The target was a GlcG/HbpS family heme-binding protein from Alphaproteobacteria, of which the sequence shown may be a single domain: MQKRSRLGASGLIRHVTLSCALLIAPPATAQAPVAQANGYGAPITALAALALVERGMVLSRAKGLNMAIAVVEPTGELVAFVRMDDVPYASIHIAQQKARAAARFRMATAQLEERVLSGRTTLLSSDEVIAVGGGVPILIDGKVVGALGVSGASAAEDATIAEAIVRLR
The starting binder was a nanobody: QVQLQESGGGLVQAGGSLRLSCAASGSLSSINAIGWYRQAPGKLRELVAAILSDGSTYYADSVKGRFTISRDNAKNTVYLQMNSLKAEDTAVYYCNAVLWEGDDLPDYWGQGTQVTVSS

Co-folded model of the target and the binder:
Amino acid sequence: MQKRSRLGASGLIRHVTLSCALLIAPPATAQAPVAQANGYGAPITALAALALVERGMVLSRAKGLNMAIAVVEPTGELVAFVRMDDVPYASIHIAQQKARAAARFRMATAQLEERVLSGRTTLLSSDEVIAVGGGVPILIDGKVVGALGVSGASAAEDATIAEAIVRLR
Amino acid sequence: QVQLQESGGGLVQAGGSLRLSCAASGSLSSINAIGWYRQAPGKLRELVAAILSDGSTYYADSVKGRFTISRDNAKNTVYLQMNSLKAEDTAVYYCNAVLWEGDDLPDYWGQGTQVTVSS
Repeated sequence: MQKRSRLGASGLIRHVTLSCALLIAPPATAQAPVAQANGYGAPITALAALALVERGMVLSRAKGLNMAIAVVEPTGELVAFVRMDDVPYASIHIAQQKARAAARFRMATAQLEERVLSGRTTLLSSDEVIAVGGGVPILIDGKVVGALGVSGASAAEDATIAEAIVRLR
Repeated sequence: QVQLQESGGGLVQAGGSLRLSCAASGSLSSINAIGWYRQAPGKLRELVAAILSDGSTYYADSVKGRFTISRDNAKNTVYLQMNSLKAEDTAVYYCNAVLWEGDDLPDYWGQGTQVTVSS
């Protein structure tokens, strides 16, 4: 008759009582507008487009960056444009391409970039796609009224500035 | 962290003048750009004027020659002198500060001050 007198070490599985300190996730940030679900609205006016271009110049200069900045209506046709001094000449066309794609896809071109980088390279077969961050839709009352394109620095910097420009209201 | 407080709005007759003030928490020299926006109902805020840390200025075409932005670093305040006011200048005017924080570009806004231009 063997007493379990050696109850000790063997077979004792230590439950580390992970006190389930509930890792309280930080509260989710407010969701960005669902641009892909939004319809098109009345096209942005020339004065509103020009105001966004001027805001874009201020934001770019605040970082010491020179940018080409384009605002298009929902069709992708140009409404307002600036080429800041000393920006690379290629950015003139690229800013317009980014704006056009963002308007016509109703999504940021950074999202197109992410899709291509994650393997959707067949998107590049379309001449509608520019998979480079820096294009963003412009929303009024949840409707896409146009888009804005920024080019002149890295795609990440272009996207940061483009997103900041349209964070109005 | 930047806090902005606008003042100086009010009712003025067309052709008159107002001076708006934007008092900032913290040094203006740490802010990359500070400026004024205005918003009419149902419209996007639009840039009116801005002054950068290097002293360069920007003006909307609609206000060039009538409005002047300036700063007083000792008072930590940015001013918008608005002359030859028109009915079209009626709006809420907002102060905005731009400060790059690493790779982020957070927006800092004041609460706004009403400017009403009567004919």
The structures and the outcomes described here were computed, not measured, so every statement about binding should be read as a prediction.

The first candidate combined Y58N + Y59Q, both in CDR2 of the binder (numbering is sequential along each chain). In the starting design, the baseline here, Tyr58 packed against target Val58, whereas Tyr59 had no lasting contact with the target. When Y58N + Y59Q was introduced, the complex with the target was predicted to be tighter, and the candidate became the new baseline. Asn58 hydrogen-bonded to target Glu54 and Arg61 and still packed on Val58; Gln59 came only marginally near Glu54. The added polar contacts of Asn58 probably helped, although the pair was not separated here.

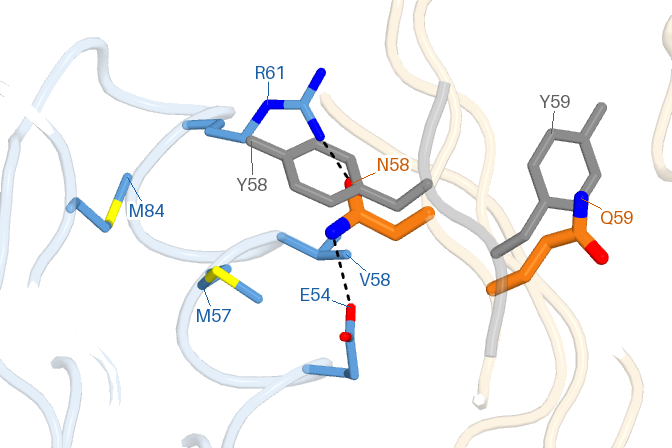
Close-up of Y58N + Y59Q, with the old side chains in gray, the new ones in orange and target residues Glu54, Met57, Val58, Arg61 and Met84 in blue. In every panel, a dashed line is a polar contact in that particular model; a bond that most other predictions lack is treated as absent in the text.

The next candidate carried A33F + L52I. Binder Ala33, in CDR1, lay at the edge of contact with target Val58 and Ala62, and binder Leu52, in CDR2, packed on target Arg61. The outcome of A33F + L52I was predicted to be a large loss of binding to the target, and the baseline was retained. The model gave no reliable placement for the complex, so no new contacts could be read. Phenylalanine is much bulkier than alanine and may not have fitted at position 33, but the contribution of L52I could not be told apart.

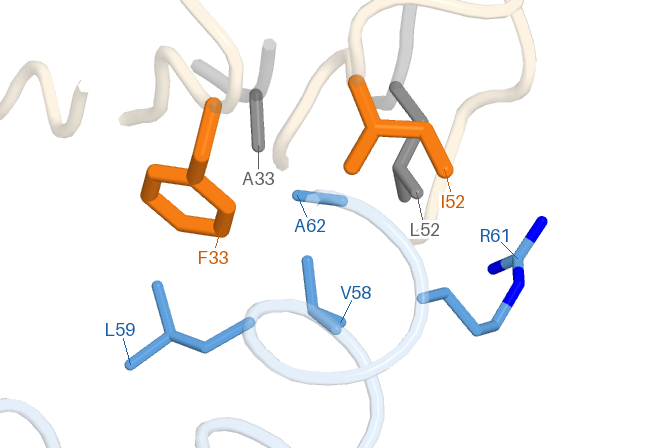
Close-up of A33F + L52I with target residues Val58, Leu59, Arg61 and Ala62.

S56A + D107S followed. Binder Ser56, in CDR2, hydrogen-bonded to target Arg61, and binder Asp107, in CDR3, formed a salt bridge with target Arg167. Carrying S56A + D107S, the binder was expected to attach to the target much less firmly, and the baseline stood. Its binding pose could not be modelled with confidence. Alanine cannot make the side-chain hydrogen bond of serine, and serine lacks the negative charge of aspartate; either loss, or both, could have contributed.

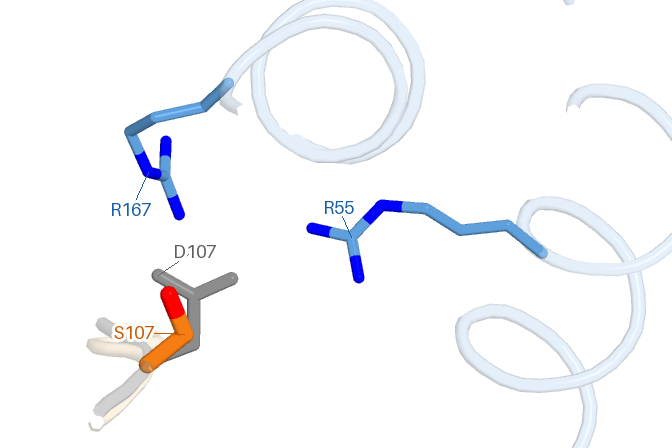
Close-up of D107S, laid onto the pose of the earlier design, with target residues Arg55 and Arg167.

A single replacement, Q59H, was then made in CDR2, where binder Gln59 had only a marginal approach to target Glu54. When Q59H was introduced, the complex with the target was predicted to be essentially no different, and the baseline was not replaced. His59 kept no lasting contact with the target, and neighboring Asn58 lost its hydrogen bond to Arg61 while the prediction held level. The side chain at position 59 probably lay too far from the target to matter much.

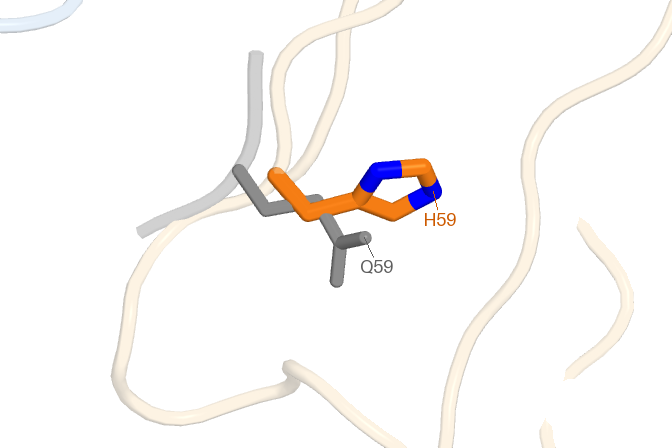
Close-up of Q59H, in which no target residue is close enough to be drawn.

A50H + L52V altered two CDR2 residues facing the target. Binder Ala50 packed on target Val58, and binder Leu52 on target Arg61. The outcome of A50H + L52V was predicted to be a large loss of binding to the target, leaving the baseline in place. No dependable arrangement of the two proteins emerged. Histidine is larger and more polar than alanine, which may have suited the contact with Val58 poorly, while valine is shorter than leucine; the two effects were not separated.

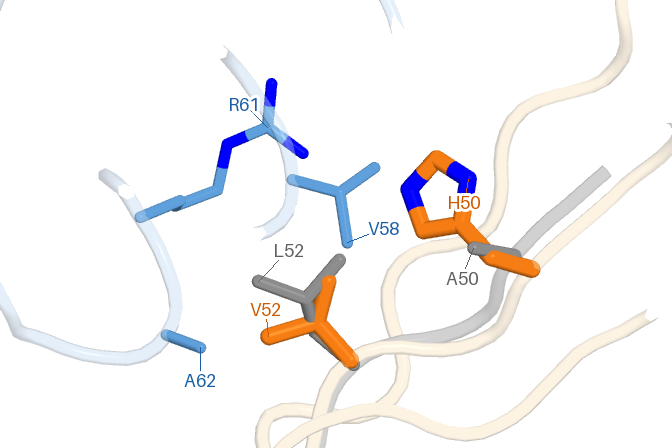
Close-up of A50H + L52V with target residues Val58, Arg61 and Ala62.

W100R changed the CDR3 tryptophan, whose side chain hydrogen-bonded to the backbone of target Leu59 and packed on Ala62, Lys63, Thr160 and Ile161. Carrying W100R, the binder was expected to attach to the target much less firmly, so the baseline remained. Arg100 hydrogen-bonded to the backbone of Lys63 but had none of the packing. Binder Asn32, Asp103 and Leu105 gained contacts, while Asn58 lost its bond to Glu54 and Gly102 its backbone bond to Lys63. The likely reason is the loss of a broad aromatic surface, with a positive charge placed near Lys63 instead.

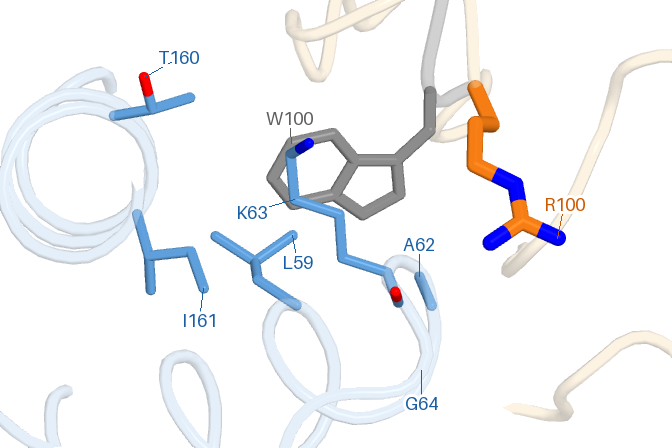
Close-up of W100R with target residues Leu59, Ala62, Lys63, Gly64, Thr160 and Ile161.

N58Y restored the original tyrosine at position 58 in CDR2 while Gln59 stayed. Binder Asn58 hydrogen-bonded to target Glu54 and Arg61 and packed on Val58. When N58Y was introduced, the complex with the target was predicted to be much weaker, and the baseline was unchanged. Tyr58 kept the hydrogen bond to Glu54 and packed on Glu54 and Val58, but the bond to Arg61 was gone. That loss alone is a poor explanation, since Q59H had shown it at no predicted cost; the contacts do not account for the size of the drop.

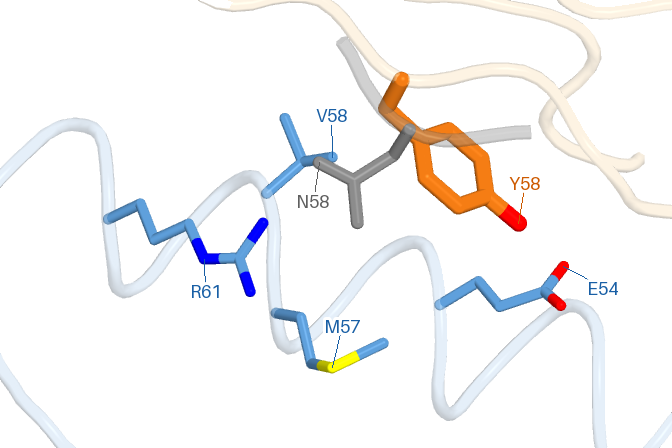
Close-up of N58Y with target residues Glu54, Met57, Val58 and Arg61.

N58F tested a nonpolar aromatic residue at the same place, where Asn58 made its hydrogen bonds to target Glu54 and Arg61 and packed on Val58. The outcome of N58F was predicted to be a large loss of binding to the target, and the baseline was kept. The model could not settle on a trustworthy pose. Phenylalanine has no side-chain group able to hydrogen-bond to these charged neighbors, which may have been part of the cause.

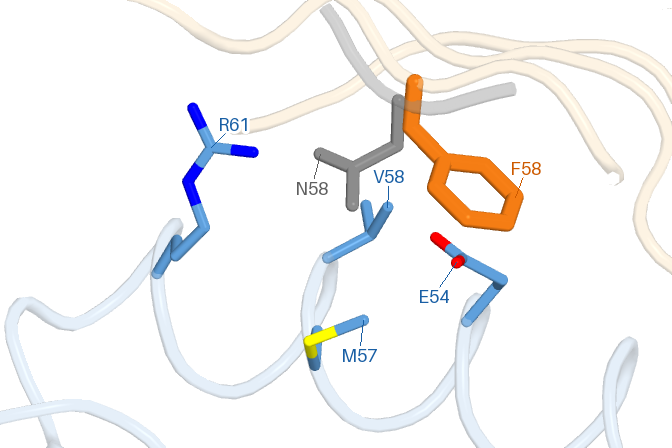
Close-up of N58F, laid onto the pose of the earlier design, with target residues Glu54, Met57, Val58 and Arg61.

D107R reversed the charge of the CDR3 aspartate that formed a salt bridge with target Arg167. Carrying D107R, the binder was expected to attach to the target much less firmly, and the baseline held. The modelled position of the binder was too uncertain to yield contacts. Arginine at 107 would face target Arg167 with the same charge, so repulsion in place of attraction is the probable reason.

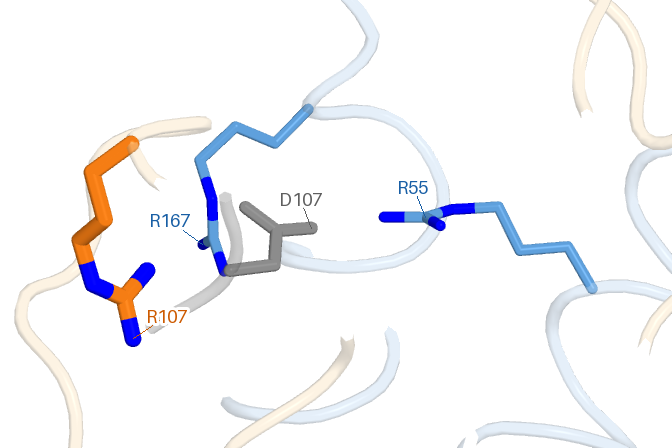
Close-up of D107R, laid onto the pose of the earlier design, with target residues Arg55 and Arg167.

N58I placed a branched aliphatic side chain at position 58, again in exchange for the asparagine that bonded to target Glu54 and Arg61 and packed on Val58. When N58I was introduced, the complex with the target was predicted to be much weaker, and the baseline was not changed. No well-defined pose was obtained. Isoleucine could still offer a greasy surface to Val58, but it cannot replace the hydrogen bonds, which is the likeliest difficulty.

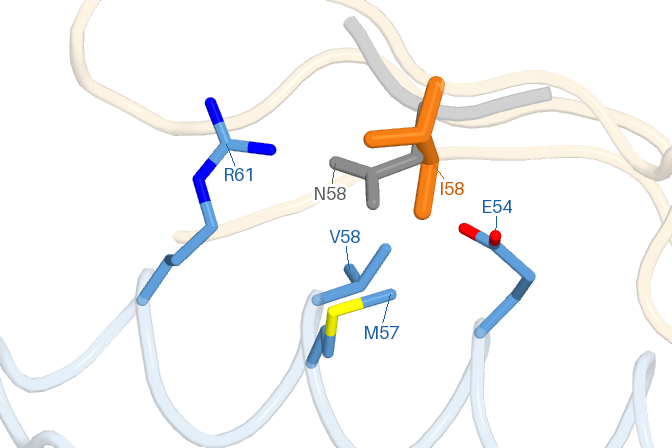
Close-up of N58I, laid onto the pose of the earlier design, with target residues Glu54, Met57, Val58 and Arg61.

A33S was a small replacement in CDR1, where binder Ala33 only just reached target Val58 and Ala62. The outcome of A33S was predicted to be a large loss of binding to the target, and the baseline was maintained. Ser33 kept the same slight contacts, but elsewhere binder Leu47 no longer packed on Arg55, and Asn58 lost its hydrogen bonds to both Glu54 and Arg61. A polar hydroxyl may be unwelcome beside Val58 and Ala62, though the contacts do not show why so small a change should cost so much.

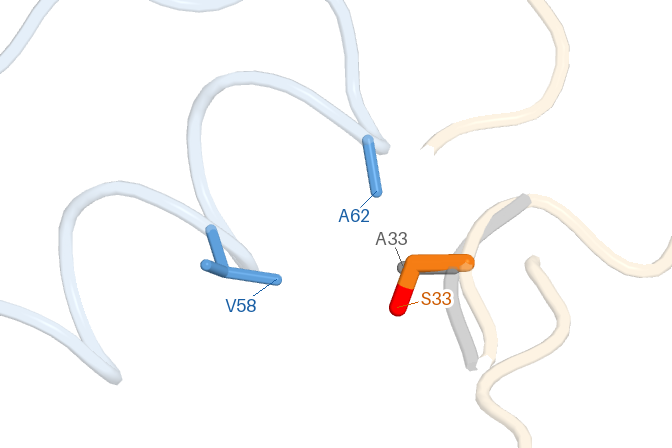
Close-up of A33S with target residues Val58 and Ala62.

N32F + W100D joined a CDR1 replacement to one in CDR3. Binder Asn32 packed on target Ala62; binder Trp100 hydrogen-bonded to the backbone of Leu59 and packed on Ala62, Lys63, Thr160 and Ile161. Carrying N32F + W100D, the binder was expected to attach to the target much less firmly, and the baseline stayed. The complex was not placed with any confidence. Aspartate is small and charged and cannot supply the aromatic surface of tryptophan, a plausible cause, though N32F may also have contributed.

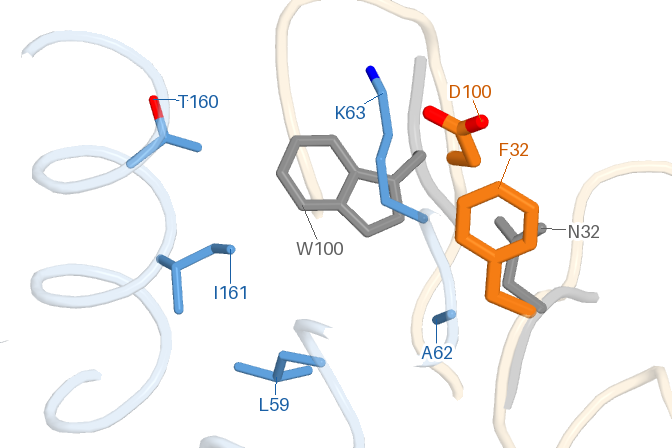
Close-up of N32F + W100D, laid onto the pose of the earlier design, with target residues Leu59, Ala62, Lys63, Thr160 and Ile161.

L52Y replaced the CDR2 leucine that packed on target Arg61. When L52Y was introduced, the complex with the target was predicted to be much tighter, and this candidate became the new baseline. Tyr52 packed on Val58, Arg61 and Ala62. Nearby, binder Gln39 gained a hydrogen bond to the backbone of Arg169 and Leu44 packed on Ala48 and Leu52, while Leu44 lost Ile140 and Leu47 lost Glu54 and Arg55. The larger aromatic ring, covering three target residues instead of one, is the likely source of the gain.

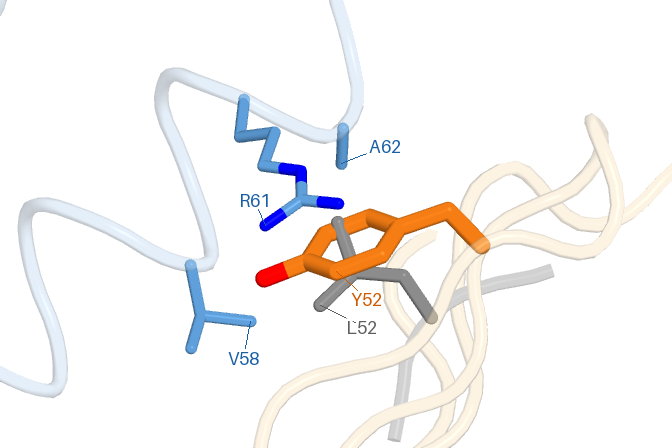
Close-up of L52Y with target residues Val58, Arg61 and Ala62.

S56E + L105K was made on this tyrosine-bearing baseline. Binder Ser56, in CDR2, hydrogen-bonded to target Arg61; binder Leu105, in CDR3, packed on Leu59 and Ala164, and its backbone hydrogen-bonded to Arg167. The outcome of S56E + L105K was predicted to be a large loss of binding to the target, and the baseline was retained. Glu56 formed a salt bridge with Arg61, but Lys105 held no lasting contact, the pose shifted, and Tyr52 lost Ala62. A charged lysine probably suited the nonpolar site of Leu105 badly, although the two replacements were not tested apart.

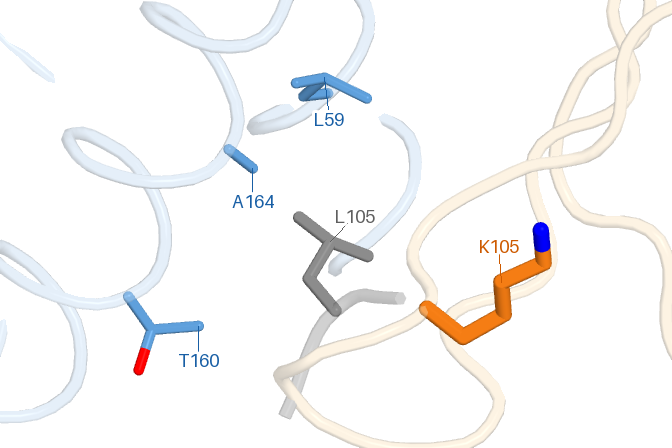
Close-up of L105K with target residues Leu59, Thr160 and Ala164.

G102L added a side chain to a CDR3 glycine that made only slight contact with target Lys63. Carrying G102L, the binder was expected to attach to the target much less firmly, and the baseline was unaltered. The modelling returned no convincing pose. Glycine is the smallest and most flexible residue, so the bulk of leucine may have disturbed the loop, but no contacts were available to confirm this.

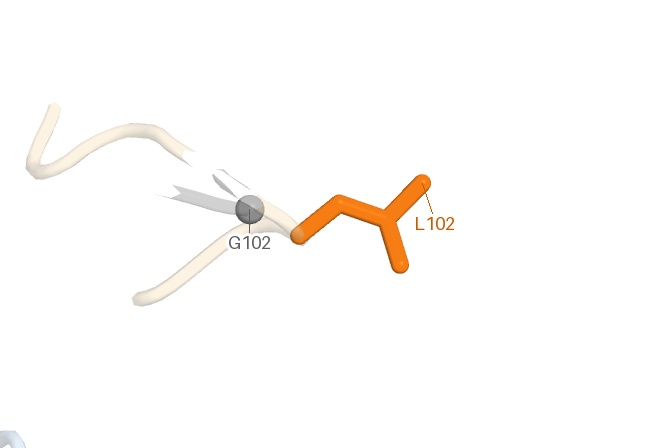
Close-up of G102L, in which no target residue is close enough to be drawn.

N32L + D103T paired replacements in CDR1 and CDR3. Binder Asn32 packed on target Ala62, and the backbone of binder Asp103 hydrogen-bonded to Thr160. When N32L + D103T was introduced, the complex with the target was predicted to be much weaker, so the baseline remained in use. The binder took up a different pose, in which Leu32 packed on Leu59 and Ala164 while Thr103 kept the backbone bond to Thr160. The greasy leucine may have favored this other arrangement, but the pair leaves the cause open.

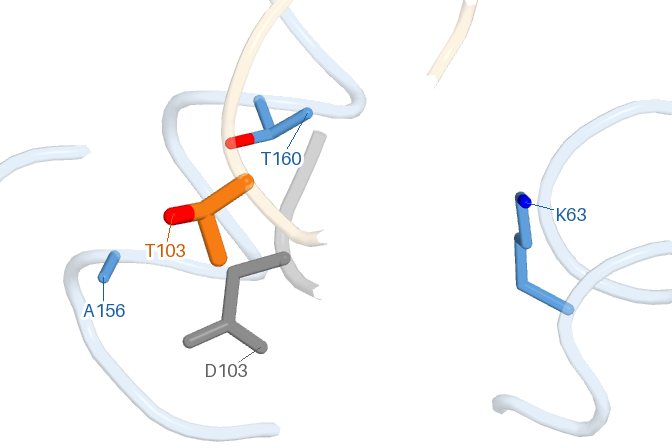
Close-up of D103T with target residues Lys63, Ala156 and Thr160.

N32Q + Y52R again touched CDR1 and CDR2. Binder Asn32 packed on target Ala62, and binder Tyr52 on Val58, Arg61 and Ala62. The outcome of N32Q + Y52R was predicted to be a large loss of binding to the target, and the baseline was carried through. No firm pose could be assigned. Arginine at 52 would give up the aromatic ring and bring a positive charge toward Arg61, a likely cause, though N32Q was not examined alone.

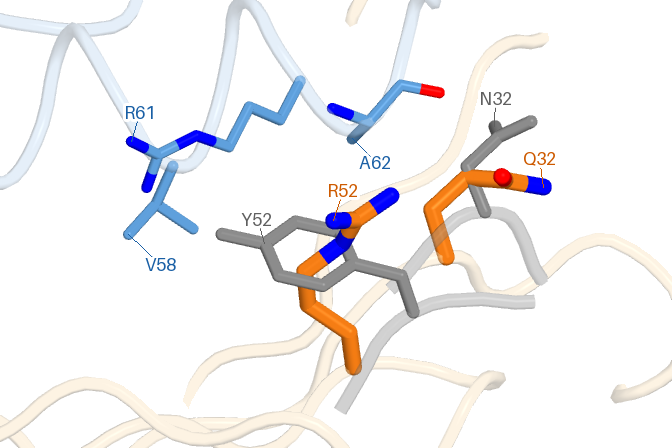
Close-up of N32Q + Y52R with target residues Val58, Arg61 and Ala62.

The best design overall was therefore the one bearing Y58N + Y59Q + L52Y, predicted to bind far better than the starting nanobody: QVQLQESGGGLVQAGGSLRLSCAASGSLSSINAIGWYRQAPGKLRELVAAIYSDGSTNQADSVKGRFTISRDNAKNTVYLQMNSLKAEDTAVYYCNAVLWEGDDLPDYWGQGTQVTVSS

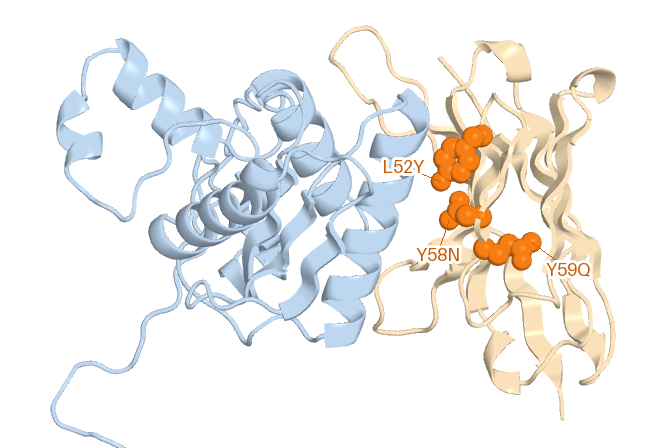
The whole complex, with the target in pale blue, the binder in pale orange and the side chains that differ from the start shown as orange spheres.

Taken together, the predictions favored a binder that matched a helical surface of mixed character, in which nonpolar Val58, Leu59, Ala62, Ile161 and Ala164 lay among the positively charged Arg55, Arg61, Lys63 and Arg167. At binder position 52 they favored a broad aromatic side chain, tyrosine, over leucine; isoleucine, valine and arginine appeared only in failing pairs. At 100 they favored tryptophan, and both charged replacements lost its packing. At 107 they favored a negative charge facing Arg167, with arginine the clearest choice to avoid. Position 58 favored asparagine, compact and able to hydrogen-bond, over tyrosine, phenylalanine or isoleucine once Gln59 was present, whereas 59 itself tolerated histidine. Alanine at 33 and glycine at 102 were best left small. Nonpolar leucine at 105 and alanine at 50, serine at 56 and asparagine at 32 also appeared worth keeping, but they were changed only alongside other residues, so their individual weight remained uncertain, as did that of Asp103, whose contact came from its backbone.